# Side-chain changes in a nanobody against a bacterial DUF433 domain-containing protein

The site on this bacterial DUF433 domain-containing protein posed a problem of mixed chemistry. Its helices presented leucine and valine side chains beside histidine, arginine and glutamate, so a binder had to cover nonpolar surface while accommodating polar and charged groups. All structures and binding outcomes were computed, not measured.

Target sequence: MKLDRITSNPNRMNGQACIRNMRLTVRRVLELLALYPNRQELYQEFPELEYEDIHQALVYVLRGKN

Starting nanobody (VHH) sequence: QVQLVETGGGLVQPGGSLRLSCAASGFSLSSLIIGWARQVPGKGLEWVSYILQGGEISYQDSVKGRFTISRDNAKSTVYLQMNSLKPEDTAVYYCATILGIRRRGSFKLSWGQGTQVTVSS

This is the structural model for those sequences.
């Protein structure tokens, strides 16, 4: 599966993996998932997040570090 | 502290079945995101499946229809039922959890030790 929503730019966020060139890192998405177990509340608080963003962040982490 | 123990691996013929277990101690399963990944010989680690705190489930395309993730909150255990096994399913299977640490607004990612699954004639 290609993770086309995960980007890494050395000029942004110290090269951390981010969502769709946003200033939103994969790490931050995982923090939000942990903080908002109720998905309805998560989407209400962060309406810019899409299901595919969350999915690709989880897949990225489960593929391990390099 | 969260401890993860995988069991259920083994040697099985093509077309056979195995059920992997991931026992999580120290926390309620409703607090955990739980995933399976596998280390395939000659390849990197690849994701297999995950289940979110609310029960939302996802599978990698190559295992859809053959593998089923489920959880039993009373036993604090997540299962991966693997049916119609193929030689390409041969791998070390790892359970992983993401636990929220609400006091810090952060999370902890933990991995089990892995269990070997070998599919061969």
């Amino acid at each position: 599966m290609k993770l086309d929503r995960i980007t890494s730019n050395p000029n942004r966020m110290n090269g951390q993996a981010c969502i769709r060139n946003m200033r939103l890192t994969v790490r931050r998405v995982l923090e939000l998932l942990a903080l908002y177990p109720n998905r309805q509340e998560l989407y209400q608080e962060f309406p810019e997040l899409e299901y595919e963003d969350i999915h690709q962040a989880l897949v990225y982490v489960l593929r391990g570090k390099n | 502290q969260v401890q993860l123990v995988e069991t259920g691996g083994g040697l099985v013929q093509p077309g056979g079945s195995l059920r992997l277990s991931c026992a999580a101690s120290g926390f309620s399963l409703s607090s955990l995101i739980i995933g399976w990944a596998r280390q395939v010989p000659g390849k990197g680690l690849e994701w297999v499946s995950y289940i979110l705190q609310g029960g939302e489930i996802s599978y990698q395309d190559s295992v859809k229809g053959r593998f089923t993730i489920s959880r039993d909150n009373a036993k604090s255990t997540v299962y991966l039922q693997m049916n119609s096994l193929k030689p390409e399913d041969t791998a070390v299977y790892y359970c992983a959890t993401i636990l929220g640490i609400r006091r810090r607004g952060s999370f902890k990612l933990s991995w089990g030790q892995g269990t070997q699954v070998t599919v061969s004639s």

Residues were numbered sequentially along each chain, without an antibody numbering scheme. Each mutant was built from, and compared with, the best design so far, called the working design.

## I33L, Y50W and G105K

After I33L, Y50W and G105K, the binder was predicted to bind far more loosely. In the starting design, binder Ile33 in CDR1 touched target Leu33, while Tyr50 in CDR2 hydrogen-bonded to target His55 and packed against His55, Leu58 and Leu62. The mutant could not be placed reliably, so no single change could be blamed. The starting design was kept.

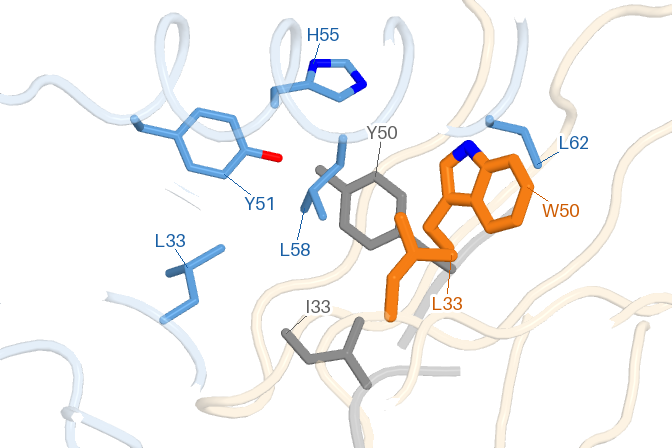
Y50W and I33L near target Leu33, His55, Leu58 and Leu62, with old side chains gray, new ones orange and target residues blue. Each close-up shows one of several predicted models, with close polar atoms joined by dashes; the text follows the consensus of the predictions, so the two can differ.

## L32N, L52T and G100L

Here L32N, L52T and G100L were examined, and predicted binding was enhanced. In CDR3, Gly100 had only grazed target Ala34, whereas leucine covered both Leu33 and Ala34, plausibly burying more nonpolar surface. Binder Ile98 also gained target Val61 and Leu62, and Arg102 gained Pro37, although binder Ile33 and Gln53 lost their hold on target Leu33. Binder Asn32 and Thr52 contributed little direct contact. All three changes entered the working design.

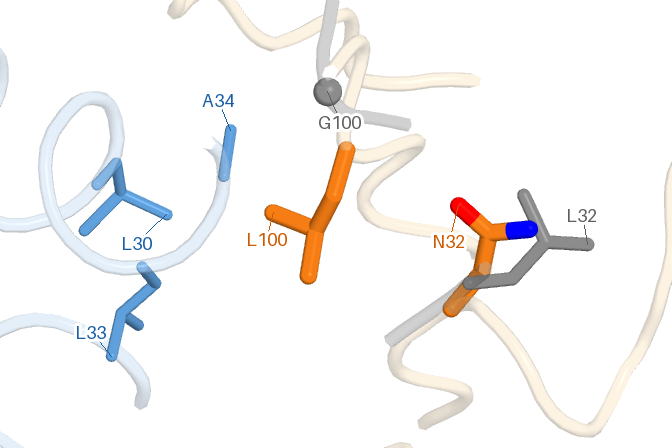
G100L and L32N, with target Leu30, Leu33 and Ala34.

## G35V, S58T and G105Y

With G35V, S58T and G105Y, the binder was expected to bind far less avidly. Each new side chain firmed up a marginal contact: Val35 met target Leu62, Thr58 hydrogen-bonded to Tyr51, and Tyr105 lay against Leu35. However, binder Trp47 and Tyr50 lost target Leu62, and Leu45 lost Arg63, suggesting that the added bulk displaced better packing.

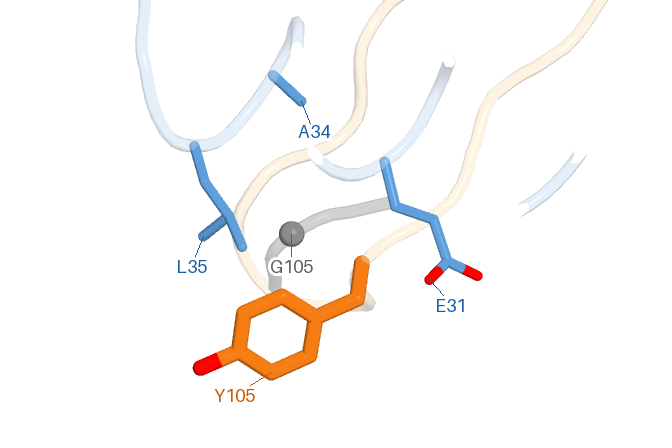
G105Y beside target Glu31, Ala34 and Leu35.

## I33Y, Y50L, S58P and L109G

The complex with the I33Y, Y50L, S58P and L109G mutant was predicted to be far weaker, and its geometry was uncertain. Leucine could not supply the hydrogen bond from binder Tyr50 to target His55, and glycine removed the CDR3 side chain resting on target Val61. Proline may also have strained the CDR2 backbone.

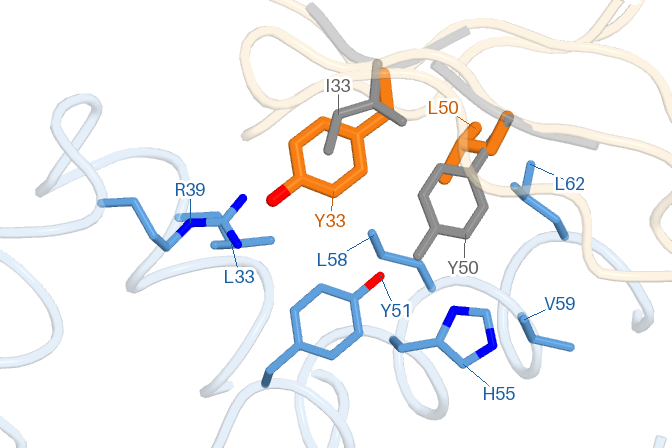
Y50L and I33Y, laid onto the earlier design's pose, near target His55, Leu58 and Leu62.

## S31D, S58G, R103G and S106T

Applied to the working design, S31D, S58G, R103G and S106T disfavored modelled binding. Binder Thr106 gained a hydrogen bond to target Arg27, and only a faint touch between binder Ser58 and target His55 disappeared. Positions 31 and 103 of the binder made no lasting contact before or after. The contacts did not explain the decline.

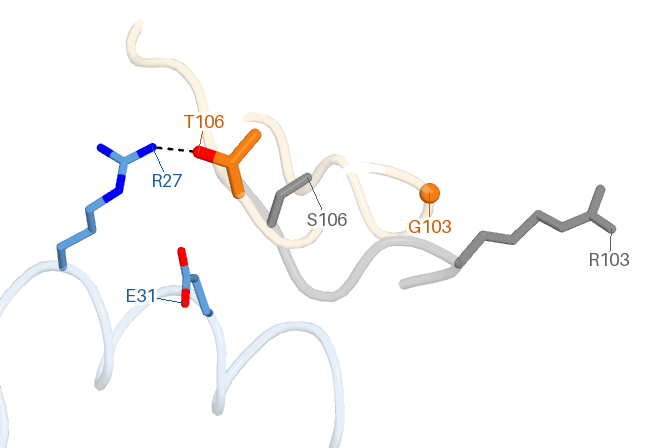
S106T and R103G, with target Arg27 and Glu31.

## S58H, I98W, R102I and S106W

After S58H, I98W, R102I and S106W, the binder was predicted to bind more loosely. Binder Ile98 had spanned target Leu30, Val61 and Leu62; tryptophan kept only Leu62 of these, turning to Leu58 and hydrogen-bonding to its backbone. Binder His58 engaged target Tyr51 and Ile102 added Ala34, but Trp47 and Tyr50 lost target Leu62. The larger rings may have disturbed the fit along that helix.

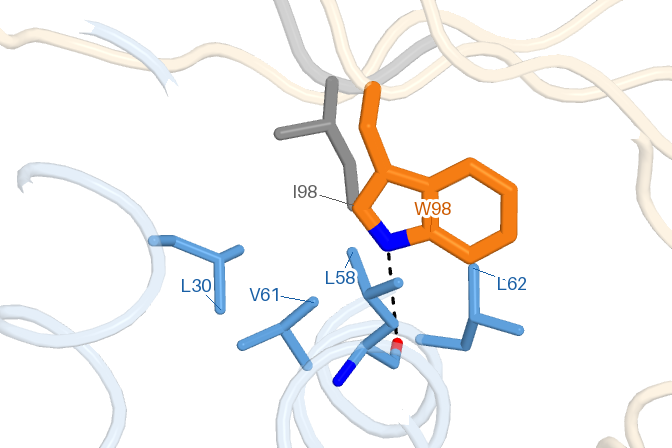
I98W among target Leu30, Leu58, Val61 and Leu62.

## S58A, G105L and S106V

Here S58A, G105L and S106V were examined, and computed binding was diminished. Binder residues 105 and 106, previously in light contact near target Glu31, now engaged Arg27 through a backbone hydrogen bond and packing, respectively. Meanwhile, binder Leu100 lost target Leu33, Arg102 lost Pro37 and Trp47 lost Leu62. CDR3 seemed to have shifted at the cost of its earlier contacts.

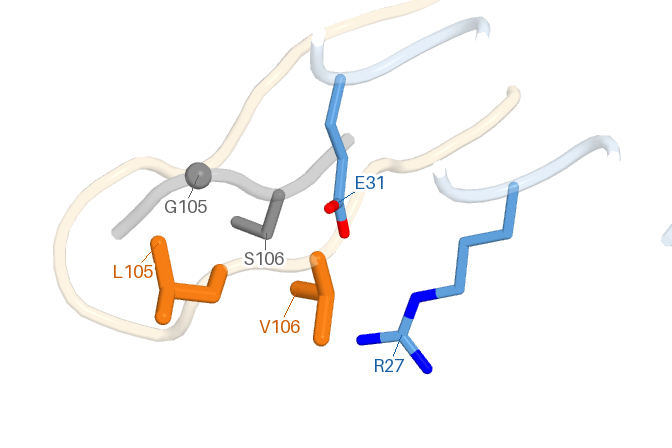
G105L and S106V near target Arg27 and Glu31, with the old binder laid onto the new pose.

## Y50Q, T52A and R102I

With Y50Q, T52A and R102I, the binder was predicted to bind far less avidly, and no dependable complex emerged. Glutamine could hydrogen-bond but lacked the ring that binder Tyr50 set against target His55, Leu58 and Leu62. That loss was a plausible cause, although it was not separated from the other changes.

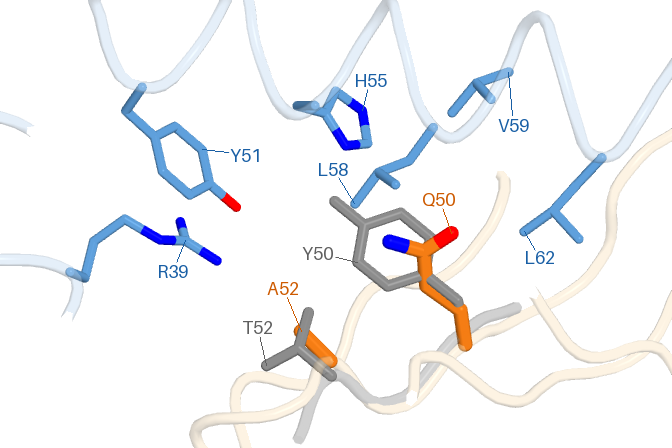
Y50Q and T52A, laid onto the earlier design's pose, near target Arg39, His55, Leu58 and Leu62.

## I34M, Q53D, E56D and K108R

The complex with the I34M, Q53D, E56D and K108R mutant was predicted to be tighter. In CDR2, Gln53 had merely brushed target Leu33 and Pro37, whereas aspartate formed a salt bridge with Arg39. Binder Glu56 had held that bridge, and the shorter Asp56 only skimmed target Tyr51. The charge pair thus moved, perhaps to a better geometry. Binder positions 34 and 108 stayed out of steady contact. All four changes were carried forward.

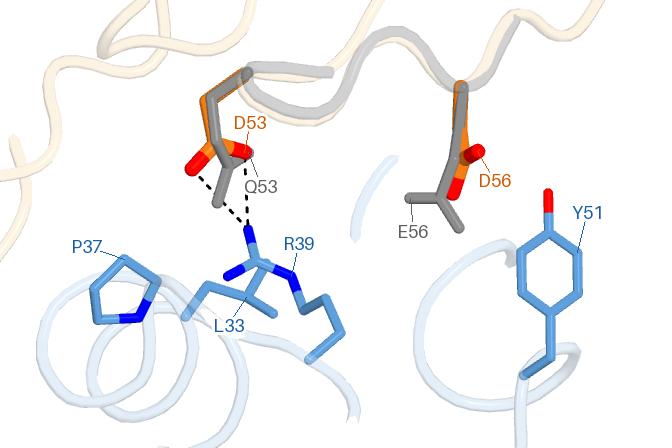
Q53D and E56D, with target Leu33, Pro37, Arg39 and Tyr51.

## T52G, L100V, I101L and G105L

Applied to the new working design, T52G, L100V, I101L and G105L strongly disfavored predicted binding. Valine at binder position 100 kept target Ala34 but, being shorter, apparently could not reach Leu33. Binder Leu105 gained target Leu35, while Ile33 lost Leu58, Ile98 lost Leu30 and Arg102 lost Pro37, thinning the nonpolar interface.

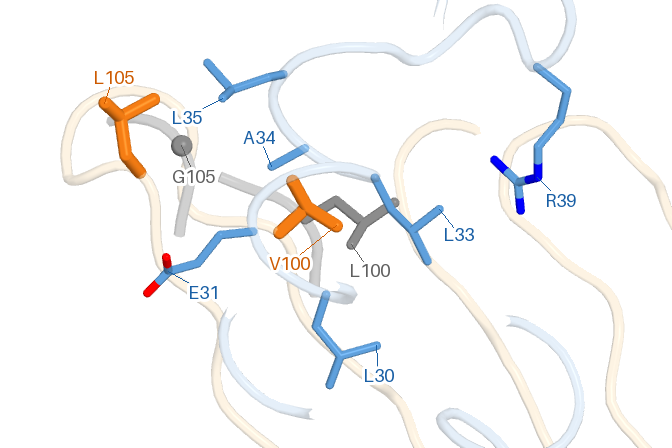
L100V and G105L near target Glu31, Leu33, Ala34 and Leu35.

## A96Q, I98L and R102I

After A96Q, I98L and R102I, the binder was expected to bind much more loosely. In CDR3, Gln96 packed against target Leu62 and hydrogen-bonded to its backbone, while Leu98 gave up that residue and Ile102 left Pro37. Binder Phe107 also lost target Arg27, and Leu109 lost Val61. New polar contacts, including a salt bridge from binder Asp56 to target Arg39, apparently did not compensate.

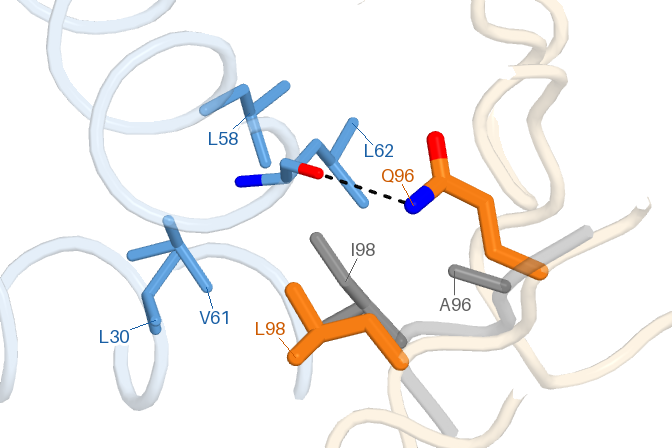
I98L and A96Q, with target Leu30, Leu58, Val61 and Leu62.

## Y50A, I98D, F107L and L109V

Here Y50A, I98D, F107L and L109V were examined, and predicted binding was greatly diminished, with no credible placement. The changes removed the binder's rings at positions 50 and 107 and shortened its side chain at target Val61. Aspartate also put a charge where binder Ile98 had met target Leu30, Val61 and Leu62, a setting in which shedding water would be costly.

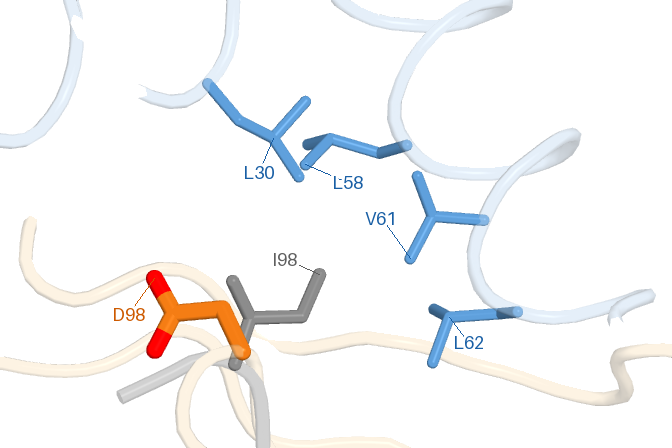
I98D, laid onto the earlier design's pose, among target Leu30, Leu58, Val61 and Leu62.

## I98N, I101N and L109R

With I98N, I101N and L109R, the binder was expected to bind much less avidly. Binder Asn98 kept target Leu30 but lost Val61 and Leu62. Binder Arg109 preserved the packing on target Val61 and added hydrogen bonds to the backbone of Val61 and Gly64. These probably could not replace the lost hydrophobic burial.

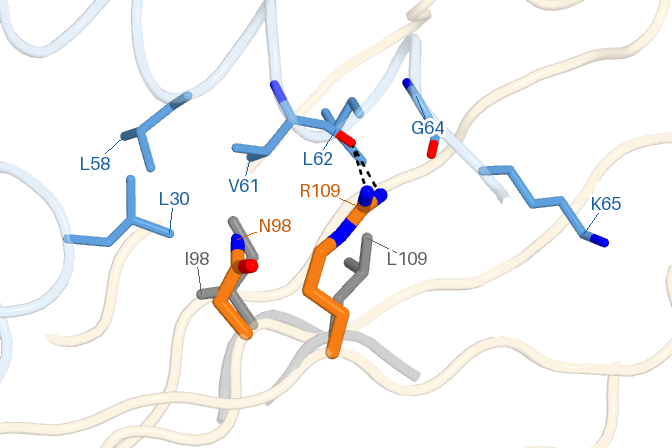
I98N and L109R near target Leu30, Val61, Leu62 and Gly64.

## A96I, R102T, S106V and F107Q

The complex with the A96I, R102T, S106V and F107Q mutant was modelled as far weaker. Binder Phe107 had lain across target Arg27, Leu30 and Glu31, and glutamine retained only Leu30. Binder Thr102 left target Pro37, while Ile96 gained Leu62. A broad ring may have suited the Arg27 patch because it could cover the aliphatic stems of the charged side chains.

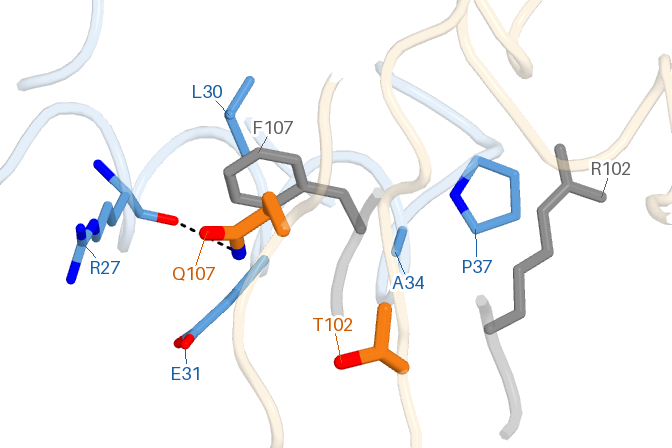
F107Q and R102T, with target Arg27, Leu30, Glu31 and Pro37.

## Y50H, L100I, F107S and L109H

Applied to the working design, Y50H, L100I, F107S and L109H sharply disfavored computed binding. Binder His50 still touched target Leu58 and Leu62 but lost His55, hydrogen bond included. Binder Ile100 lost target Leu33, and Ser107 lost Arg27 and Glu31, although His109 held Val61. The salt bridge to target Arg39 also broke, so the damage was widespread.

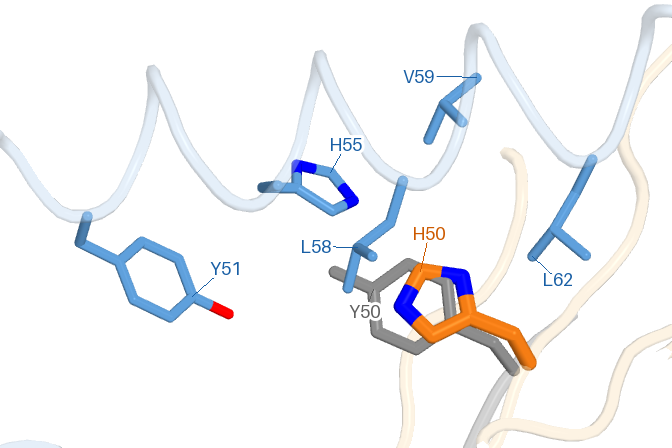
Y50H beside target His55, Leu58 and Leu62.

## Y50I, D53S, I98V and G105S

After Y50I, D53S, I98V and G105S, the binder was predicted to bind far more loosely, and its position was unresolved. Isoleucine lacked the hydroxyl of binder Tyr50, serine could not form a salt bridge with target Arg39, and valine shortened the side chain spanning target Leu30, Val61 and Leu62. Any of these could have contributed.

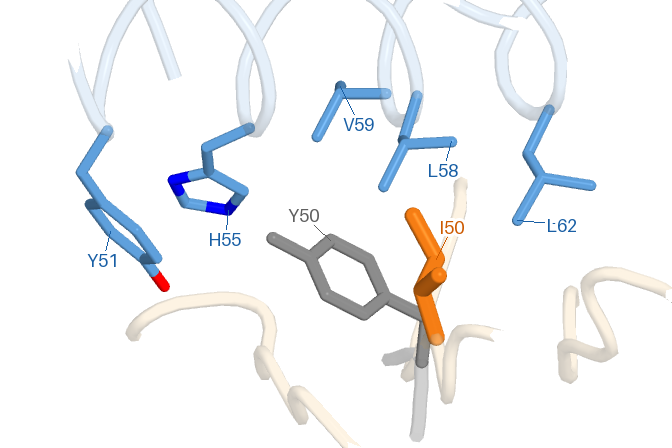
Y50I near target His55, Leu58 and Leu62.

## Y50K, T52R and G105R

Here Y50K, T52R and G105R were examined, and modelled binding fell steeply, leaving no reliable arrangement. Binder Tyr50 and Thr52 had both faced target Leu58. Positive charges there were probably ill suited to nonpolar surface close to target Arg39.

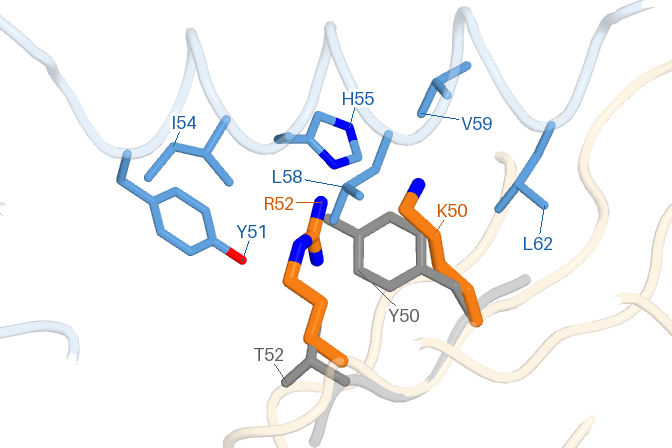
Y50K and T52R, laid onto the earlier design's pose, near target Ile54, His55, Leu58 and Leu62.

## S58Y, I98L, L100I and G105P

With S58Y, I98L, L100I and G105P, the binder was predicted to bind far less avidly. Binder Tyr58 gained target Tyr51 and firmer contact with His55, and Pro105 gained Leu35. Yet binder Leu98 lost target Val61 and Leu62, and Ile100 lost Leu33. Because leucine and isoleucine are isomers, branching seemed to matter as well as hydrophobicity.

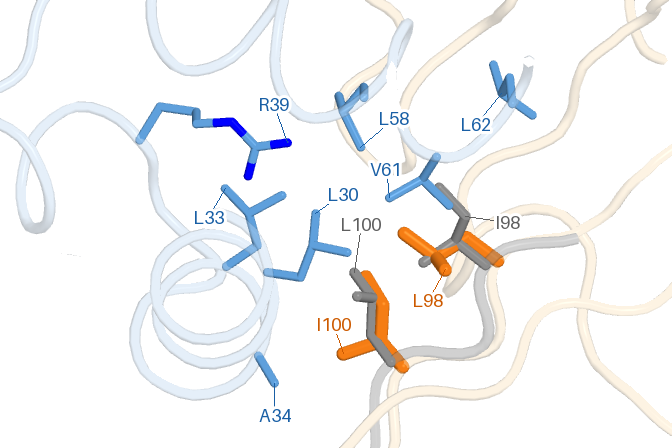
I98L and L100I, with target Leu30, Leu33, Ala34, Val61 and Leu62.

## Y50V, G105D, S106N and L109I

The complex with the Y50V, G105D, S106N and L109I mutant was predicted to be far weaker and could not be modelled with confidence. Valine offered neither the ring nor the hydroxyl of binder Tyr50, and Asp105 put a negative charge where glycine had bordered target Glu31, possibly adding repulsion.

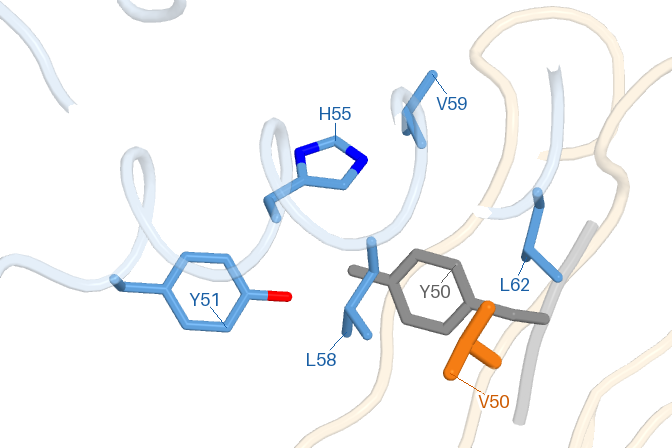
Y50V near target His55, Leu58 and Leu62.

## The final design and the requirements of the site

The best design carried L32N, I34M, L52T, Q53D, E56D, G100L and K108R. It was predicted to bind far better than the starting nanobody, through a confidently modelled interface.

Final sequence: QVQLVETGGGLVQPGGSLRLSCAASGFSLSSNIMGWARQVPGKGLEWVSYITDGGDISYQDSVKGRFTISRDNAKSTVYLQMNSLKPEDTAVYYCATILLIRRRGSFRLSWGQGTQVTVSS

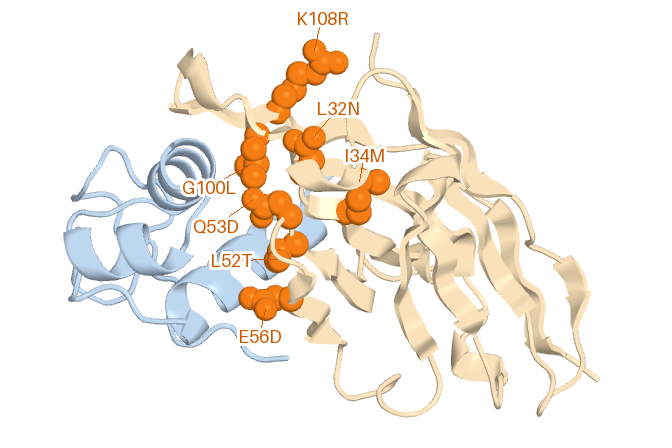
The final complex, with the target pale blue, the binder pale orange and side chains differing from the start as orange spheres.

Because changes always came in groups, preferences at individual positions remained inferences. The predictions favored a tyrosine at binder position 50, whose ring and hydroxyl served target His55, Leu58 and Leu62; every mutant replacing it fared far worse. Framework Leu45, Trp47 and Trp111 of the binder covered the same helix from target His55 to Arg63, assisted by Ile33 in CDR1.

In CDR3, the predictions favored nonpolar side chains of particular shapes: Ile98 across target Leu30, Val61 and Leu62, Leu100 on Leu33 and Ala34, Phe107 over Arg27, Leu30 and Glu31, and Leu109 on Val61. At the edge, they favored binder Arg102 against target Pro37 and an aspartate at binder position 53 paired with target Arg39.

The predictions disfavored mutants that made these nonpolar positions polar, shorter or differently branched, as well as those that replaced binder Gly105 or Ser58. New peripheral contacts were best avoided when they came at the expense of the central packing.